The starting design is a nanobody (VHH) modelled against a DUF4440 domain-containing protein from Pseudomonadota. Nothing here rests on measured binding: every structure and every effect is a prediction.

Target sequence: MNGIETIARYEAALRDAMLANDVVTLSELIDDDLVFTAPDGQVLSKDDDLDAHRARLLRLHRLDIIETRSRRVGEMVVTVTKAELSGHFGSTPIDGQFAYTRLWRASGARWRVIAGHASRIG

Starting nanobody sequence: EVQLVESGGGLVQPGGSLTLSCAASGFTFSNSKMAWYRQAPGKKRELVAAILIYNYKKYMDSVKGRFTISRDNAKNSVYLQMNSLRAEDTAVYYCARLSGHRYEADSWGQGTLVTVSS

Modelled complex:
Amino acid sequence: MNGIETIARYEAALRDAMLANDVVTLSELIDDDLVFTAPDGQVLSKDDDLDAHRARLLRLHRLDIIETRSRRVGEMVVTVTKAELSGHFGSTPIDGQFAYTRLWRASGARWRVIAGHASRIG
Amino acid sequence: EVQLVESGGGLVQPGGSLTLSCAASGFTFSNSKMAWYRQAPGKKRELVAAILIYNYKKYMDSVKGRFTISRDNAKNSVYLQMNSLRAEDTAVYYCARLSGHRYEADSWGQGTLVTVSS
């Protein structure tokens, strides 16, 4: 029960870290074994994701959460977060709505993303 | 079976240039992360350059501006263009495939010797 309210705070923290390219915070929120599928179908590890932020390949000036739905599945929580994005990936503009499906795993007193997928809506 | 085969090493004078090539087989090359390492006698093997996801490139500080890593996915090949060579660049150069964890290499070639000498 409390996991749903807690995970919304983690989704918001992830959003803030992504906007700021805050690699330190991202590293704390992302599991070392991350598997993330980007909208273009590329599969990223944790190091790949952190490197993209370090290099400022992903540069967002807007990432507005529209809604987050979540389900507890055993010791994990699955989230679907819809958000409005504005920015660039490299020289390519990013504008529009995206859905992020993420799998969060408890790690001590914290939660970490172990898997995810992002898709463009529309 | 993963195979990485380096070529292009040799003897070159200081200030000269060489291009190293690495032919890869036995895995899906286009999605891979690739690197060049080098090892001088009595020293630890060190990362020289890496080409990562989305063609993001990393270089050790001492080679920035002089070396360029590139890839040709149609030929399953990785290259290291080495310009303005110095004596301290003398080493055996190894092509490597990087794992997804902390840039550790999971496969290596046999190496190609580069000697920079007057």

Residues are numbered sequentially along each chain, not by an antibody scheme. All three binding loops reach the target. In CDR1, Lys33 forms a salt bridge with target Asp48, part of an acidic helix. In CDR2, Ile53 rests on target Gln42, Leu44 and Asp48; Tyr54 hydrogen-bonds to target Asp40 and lies against Gln42, Leu44 and Phe89; and Tyr56 covers target Asp51 and Ala55. In CDR3, the backbones of Gly100 and Arg102 hydrogen-bond to target Ser45 and Asp47 respectively, and Tyr103 sits against target Asp47 and Asp51, hydrogen-bonding to the latter.

The first mutant combines Ile53Val, Tyr56Leu, Gly100Tyr and Arg102Leu, and is predicted to bind better than the start. Where glycine had no side chain, Tyr100 lies across target strand residues Val35, Val43 and Leu44 and hydrogen-bonds to the backbone of Leu44 and Ser45. Leu56 and Tyr54 reach target Leu57, and binder Lys58 gains a salt bridge to target Asp51, though near the like-charged target Arg54. Val53 loses target Gln42, and Leu102 only grazes target Asp47. The added coverage may outweigh these losses, but no single mutation can be credited. This becomes the working design.

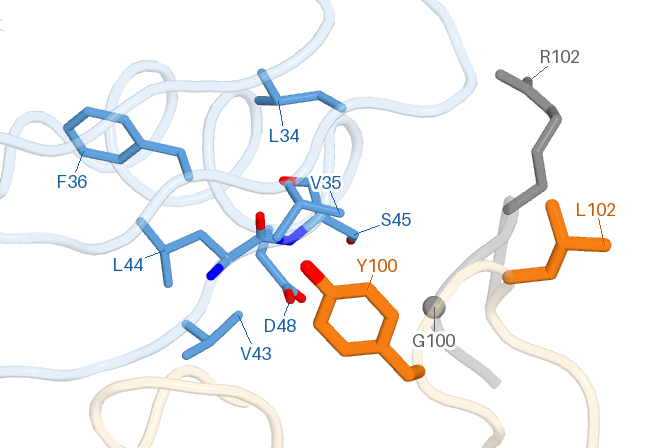
Gly100Tyr and Arg102Leu near target Val35, Val43, Leu44 and Ser45, with old side chains gray, new ones orange and target residues blue. Only one of the repeated predictions is pictured each time, with dashes for its possible hydrogen bonds; the discussion ignores those that don't recur across predictions.

Tyr54Phe with Tyr103Phe is far inferior to the working design by the score. The mutant cannot be placed reliably on the target. Each mutation removes only a hydroxyl, which suggests that at least one of the tyrosines' hydrogen bonds, to target Asp40 or Asp51, matters greatly.

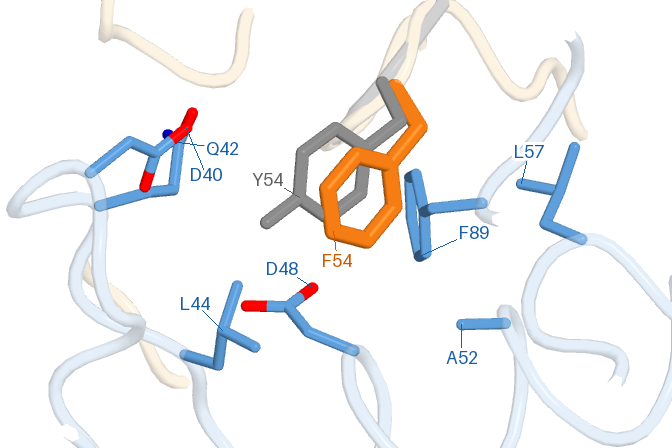
Tyr54Phe among target Asp40, Gln42, Leu44 and Phe89.

For Tyr100Leu with His101Ile, the predicted effect is strongly negative. Leu100 merely brushes target Ser45 and Asp48, giving up the tyrosine's packing and hydrogen bonds. Ile101 picks up target Val35, but binder Lys33 and Val53 lose their packing on target Asp48 and Leu44 respectively. Losing the flat ring over the strands is a likely cause, though the two mutations are not separated.

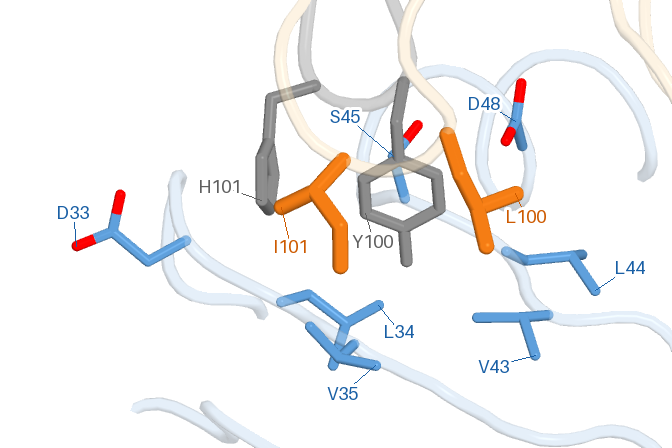
Tyr100Leu and His101Ile beside target Val35, Val43, Leu44 and Ser45.

Lys33Asn and Tyr103Asp together are predicted to diminish binding sharply. No dependable pose emerges. Asparagine lacks the charge that paired with target Asp48, and aspartate brings a negative charge to a position facing target Asp47 and Asp51, so either could be at fault.

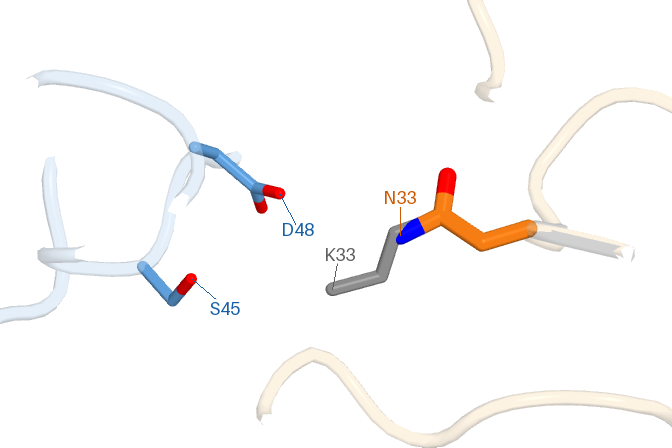
Lys33Asn near target Ser45 and Asp48, with the mutant laid onto the working design's pose.

A mutant carrying Tyr54Phe, Leu56Thr, Lys58Gln and Tyr103Leu is predicted to bind much worse. Its placement is uncertain. Chemically, it drops the hydroxyl near target Asp40, shrinks the hydrophobic group against target Ala55 and Leu57, and replaces both polar partners of target Asp51. The cost cannot be divided among them.

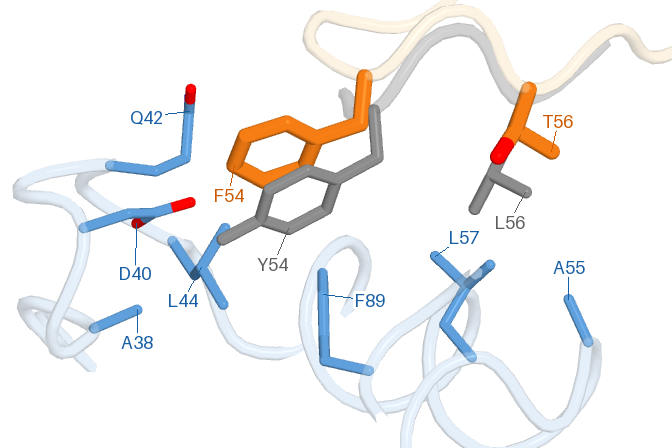
Tyr54Phe and Leu56Thr overlaid on the working design's pose, near target Asp40, Ala55, Leu57 and Phe89.

Combining Lys33Arg, Val53Gly, Lys58Arg and Tyr100Leu has a large negative predicted effect. The model settles on no clear arrangement. Both arginines keep a positive charge, so charge alone appears insufficient; their different shape, or lost packing at binder positions 53 and 100, could be responsible.

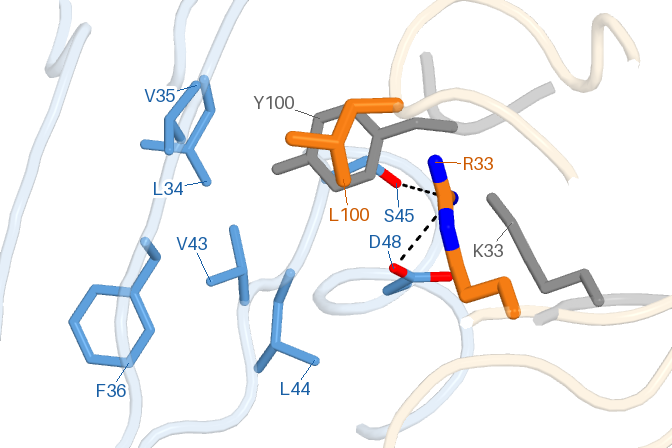
Tyr100Leu and Lys33Arg with target Val35, Val43, Leu44, Ser45 and Asp48.

Val53Leu alone leaves predicted binding about the same. Leucine keeps the contacts with target Leu44 and Asp48 and extends to Gln42. There seems to be room for a longer aliphatic side chain, with no clear reward here, and the working design keeps valine.

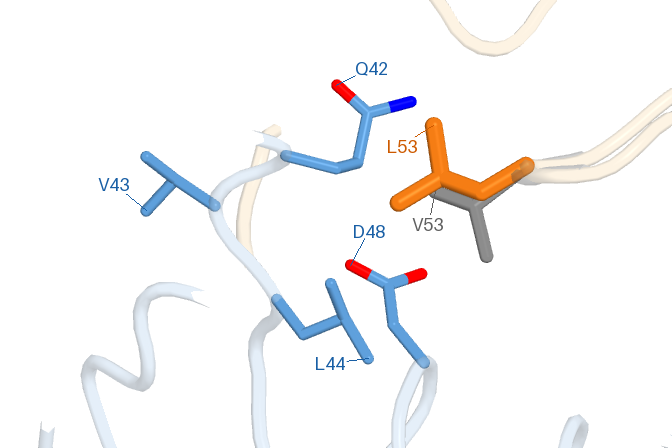
Val53Leu beside target Gln42, Leu44 and Asp48.

Leu102Tyr is level with the working design by the score and is not carried forward. Both side chains only skim target Asp47, so the ring apparently finds little to pack against.

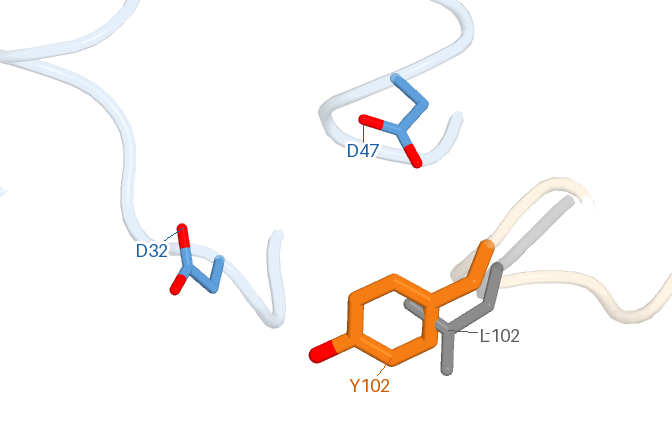
Leu102Tyr near target Asp32 and Asp47.

With Val53Gly and Lys58His, the nanobody is predicted to bind far worse. Its pose is too uncertain to read contacts from. Glycine removes the side chain that met target Leu44 and Asp48 and may loosen CDR2, while histidine, shorter and mostly neutral, is a poor substitute in the salt bridge to target Asp51.

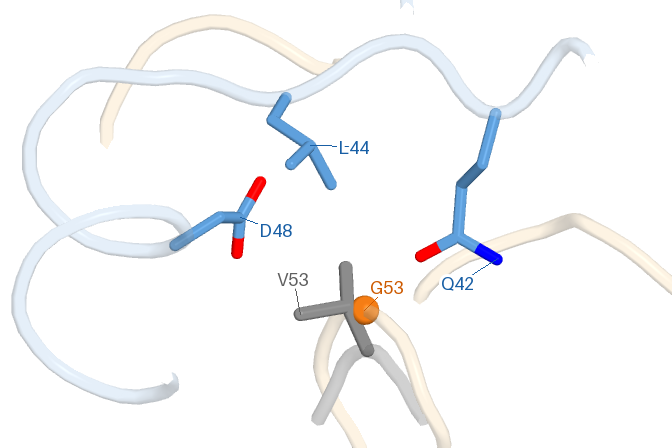
Val53Gly next to target Gln42, Leu44 and Asp48.

Val53His, Tyr54Met, His101Ser and Tyr103Asn make a mutant that is greatly inferior by the score. It has no trustworthy pose. Binder His101 made only glancing contacts, so the loss of two hydrogen-bonding tyrosines, or a polar ring against target Leu44, is the more plausible explanation.

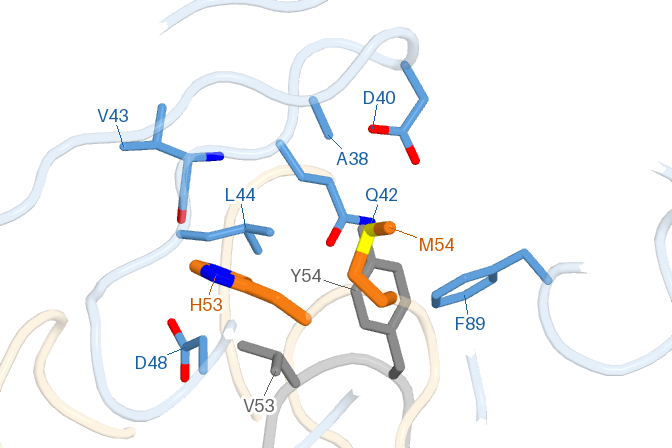
Tyr54Met and Val53His among target Asp40, Gln42, Leu44 and Phe89.

Tyr54Asn is predicted to diminish binding severely. This one mutation is enough to leave the complex ill-defined. Asparagine can form hydrogen bonds, but it is probably too short and polar to reach target Asp40 while also covering the hydrophobic Leu44, Leu57 and Phe89.

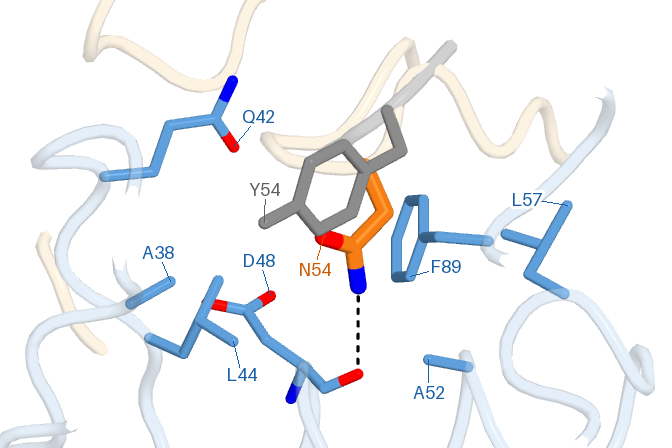
Tyr54Asn with target Gln42, Leu44, Leu57 and Phe89.

The predicted effect of Tyr103His is neutral. Histidine lies against target Asp47 and hydrogen-bonds to Asp51 just as tyrosine does, suggesting that a ring with a hydrogen-bond donor serves this position. Tyrosine stays in the working design.

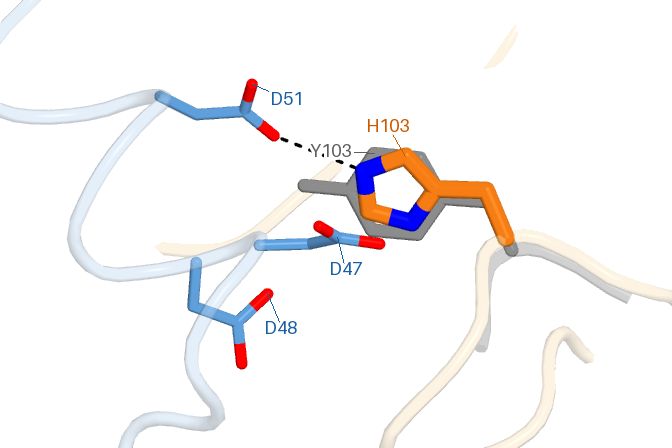
Tyr103His facing target Asp47, Asp48 and Asp51.

The Lys33Thr mutant is predicted to bind much worse. No reliable pose is found. Threonine has neither the reach nor the charge to pair with target Asp48, and since nothing else changes, the lysine's salt bridge looks like an anchor of the interface.

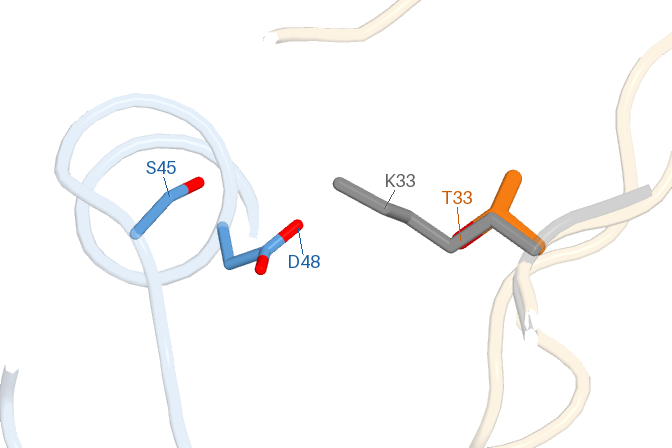
Lys33Thr superimposed on the working design's pose, beside target Ser45 and Asp48.

Val53Tyr, Tyr54His, Leu56Asn and Tyr100Val together give a strongly negative predicted effect. The binding mode is unresolved. Three side chains that covered hydrophobic target surface become smaller or more polar, and tyrosine may crowd binder position 53; any of these could contribute.

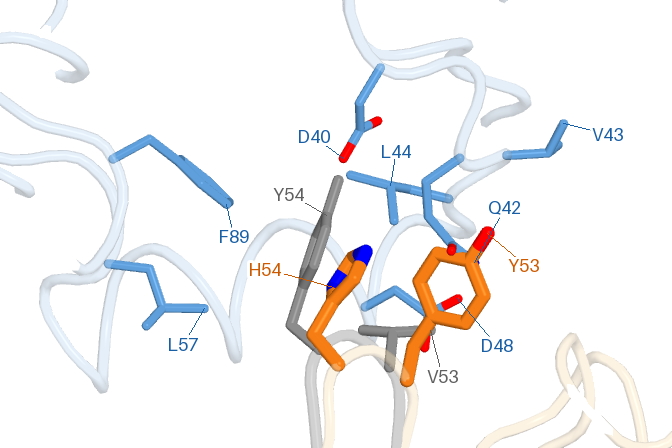
Tyr54His and Val53Tyr laid onto the working design's pose, with target Asp40, Gln42, Leu44 and Phe89.

Val53Ile, a return to the starting residue, makes no appreciable difference to the score and is not kept. Like leucine, isoleucine adds target Gln42 to the contacts with Leu44 and Asp48. The three branched aliphatic residues appear interchangeable in this background.

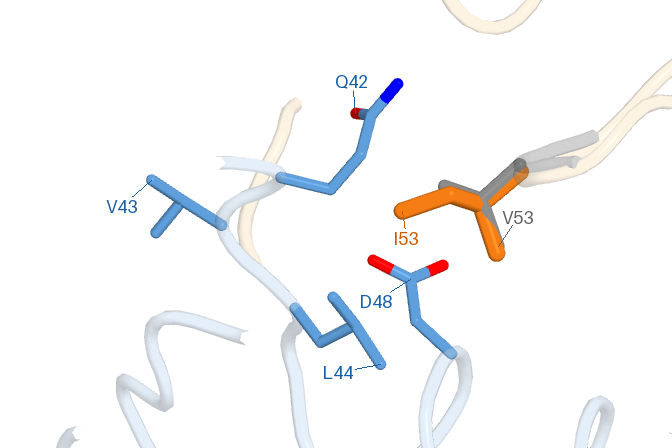
Val53Ile alongside target Gln42, Leu44 and Asp48.

Pairing Lys33His with His101Leu is predicted to diminish binding greatly. The mutant takes up no convincing position. Histidine is unlikely to sustain the salt bridge to target Asp48, which agrees with Lys33Thr, although a cost from Leu101 cannot be excluded.

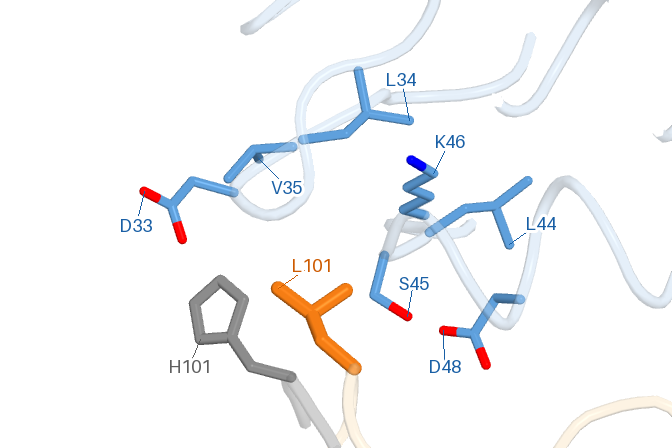
His101Leu near target Asp33, Leu34, Val35 and Ser45, shown on the working design's pose.

Leu102Arg, which restores the starting residue, is predicted to boost binding. Where leucine hardly met target Asp47, arginine forms a salt bridge with Asp33 in a target loop. Binder Tyr103 also gains hydrogen bonds to target Asp48 and the backbone of Asp47. A long, positive side chain seems to use this acidic edge as neither leucine nor tyrosine can. Arg102 enters the working design.

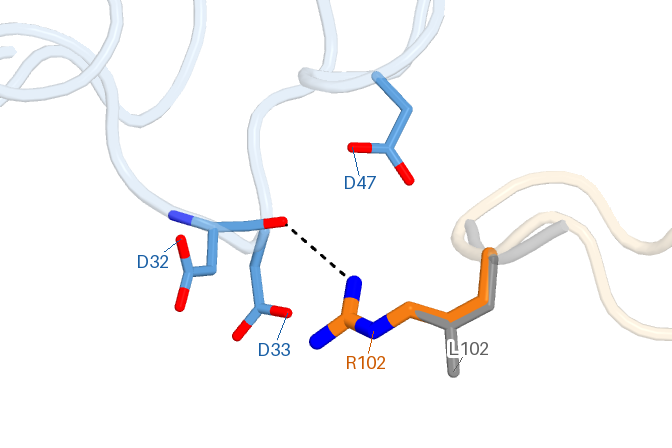
Leu102Arg with target Asp32, Asp33 and Asp47.

Against this updated working design, Tyr54Leu is far inferior by the score. Leucine still meets target Leu57 and Phe89, and its backbone hydrogen-bonds to Gln42, but the bond to Asp40 and the packing on Asp40, Gln42 and Leu44 are gone. Binder Leu56 also leaves target Ala55. Binder Lys58 is no longer close to target Arg54, yet any relief fails to compensate. Hydrophobicity alone appears not to replace this tyrosine.

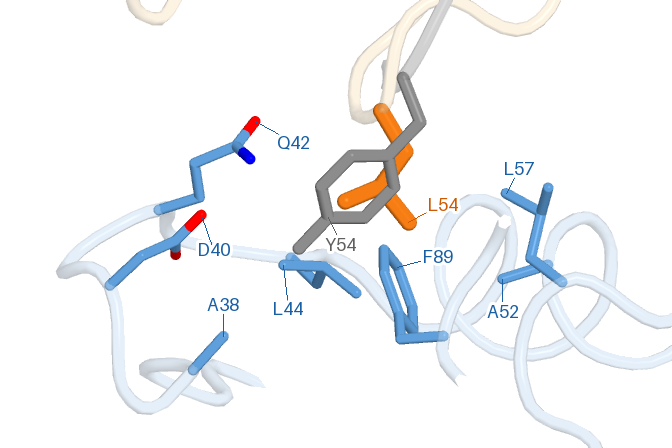
Tyr54Leu among target Asp40, Gln42, Leu57 and Phe89.

The mutant with Val53Leu and Tyr100Phe is predicted to bind far better, and becomes the working design. Phe100 keeps the packing on target Val43, Leu44 and Ser45 and its own backbone bond to Ser45, while losing Val35 and the hydroxyl's hydrogen bonds. Leu53 touches target Gln42 and Asp48 but no longer Leu44, and the backbone of binder Arg102 gains a hydrogen bond to target Asp47. These contacts do not readily explain so large a gain. Val53Leu was neutral earlier, which points toward Phe100, but that was with Leu102 present, so the credit stays with the pair.

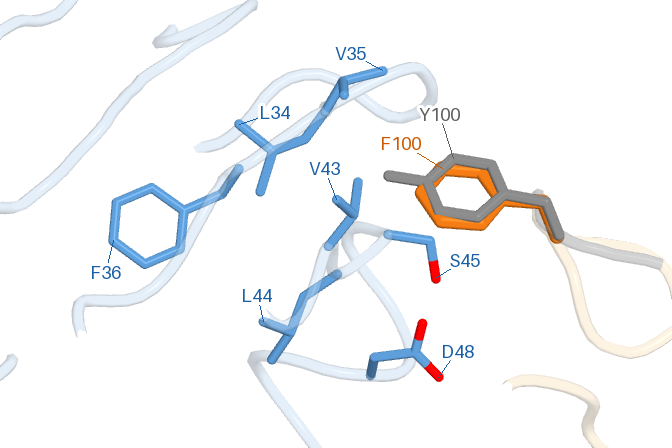
Tyr100Phe beside target Val35, Val43, Leu44 and Ser45.

This design is the best of the series. It is predicted to bind far better than the start, and its interface is modelled with confidence. Its net differences from the start are Ile53Leu, Tyr56Leu and Gly100Phe.

Final nanobody sequence: EVQLVESGGGLVQPGGSLTLSCAASGFTFSNSKMAWYRQAPGKKRELVAAILLYNLKKYMDSVKGRFTISRDNAKNSVYLQMNSLRAEDTAVYYCARLSFHRYEADSWGQGTLVTVSS

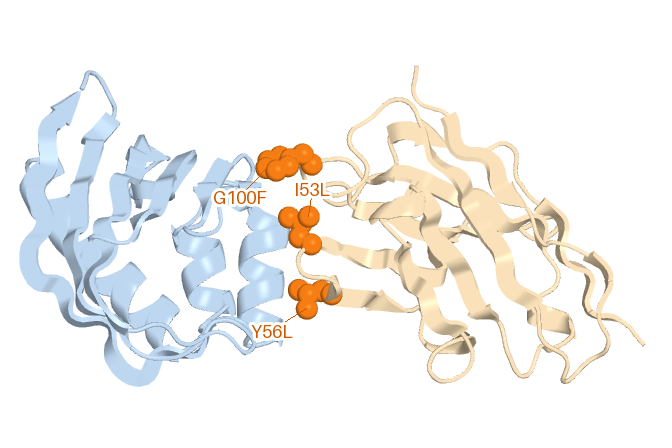
The whole final complex, with the target pale blue, the binder pale orange and the side chains that differ from the start as orange spheres.

Against this target, the predictions favor a binder that meets the aspartates with positive charges and hydrogen-bond donors, and covers the neighbouring hydrophobic surface with aromatic rings. The clearest requirements are binder Lys33, paired with target Asp48, and binder Tyr54, which bonds to target Asp40 while covering Leu44, Leu57 and Phe89. Arginine is preferred at binder position 102, where it reaches target Asp33. Position 103 accepts tyrosine or histidine as a partner for target Asp51. Binder Lys58 pairs with that same aspartate, though it is never varied alone.

For packing, the predictions favor an aromatic ring at binder position 100 over target Val43, Leu44 and Ser45, and a branched aliphatic residue at position 53, with Phe100 and Leu53 the best pairing seen. Leucine at binder position 56 fits against target Ala55 and Leu57, although its own share is untested. They argue most directly against removing the charge at binder position 33 or replacing Tyr54 with a small polar or purely aliphatic residue. On the weaker evidence of combined mutations, they also disfavor glycine or a ring at 53, an aliphatic residue at 100, and an acidic or nonpolar side chain at 103.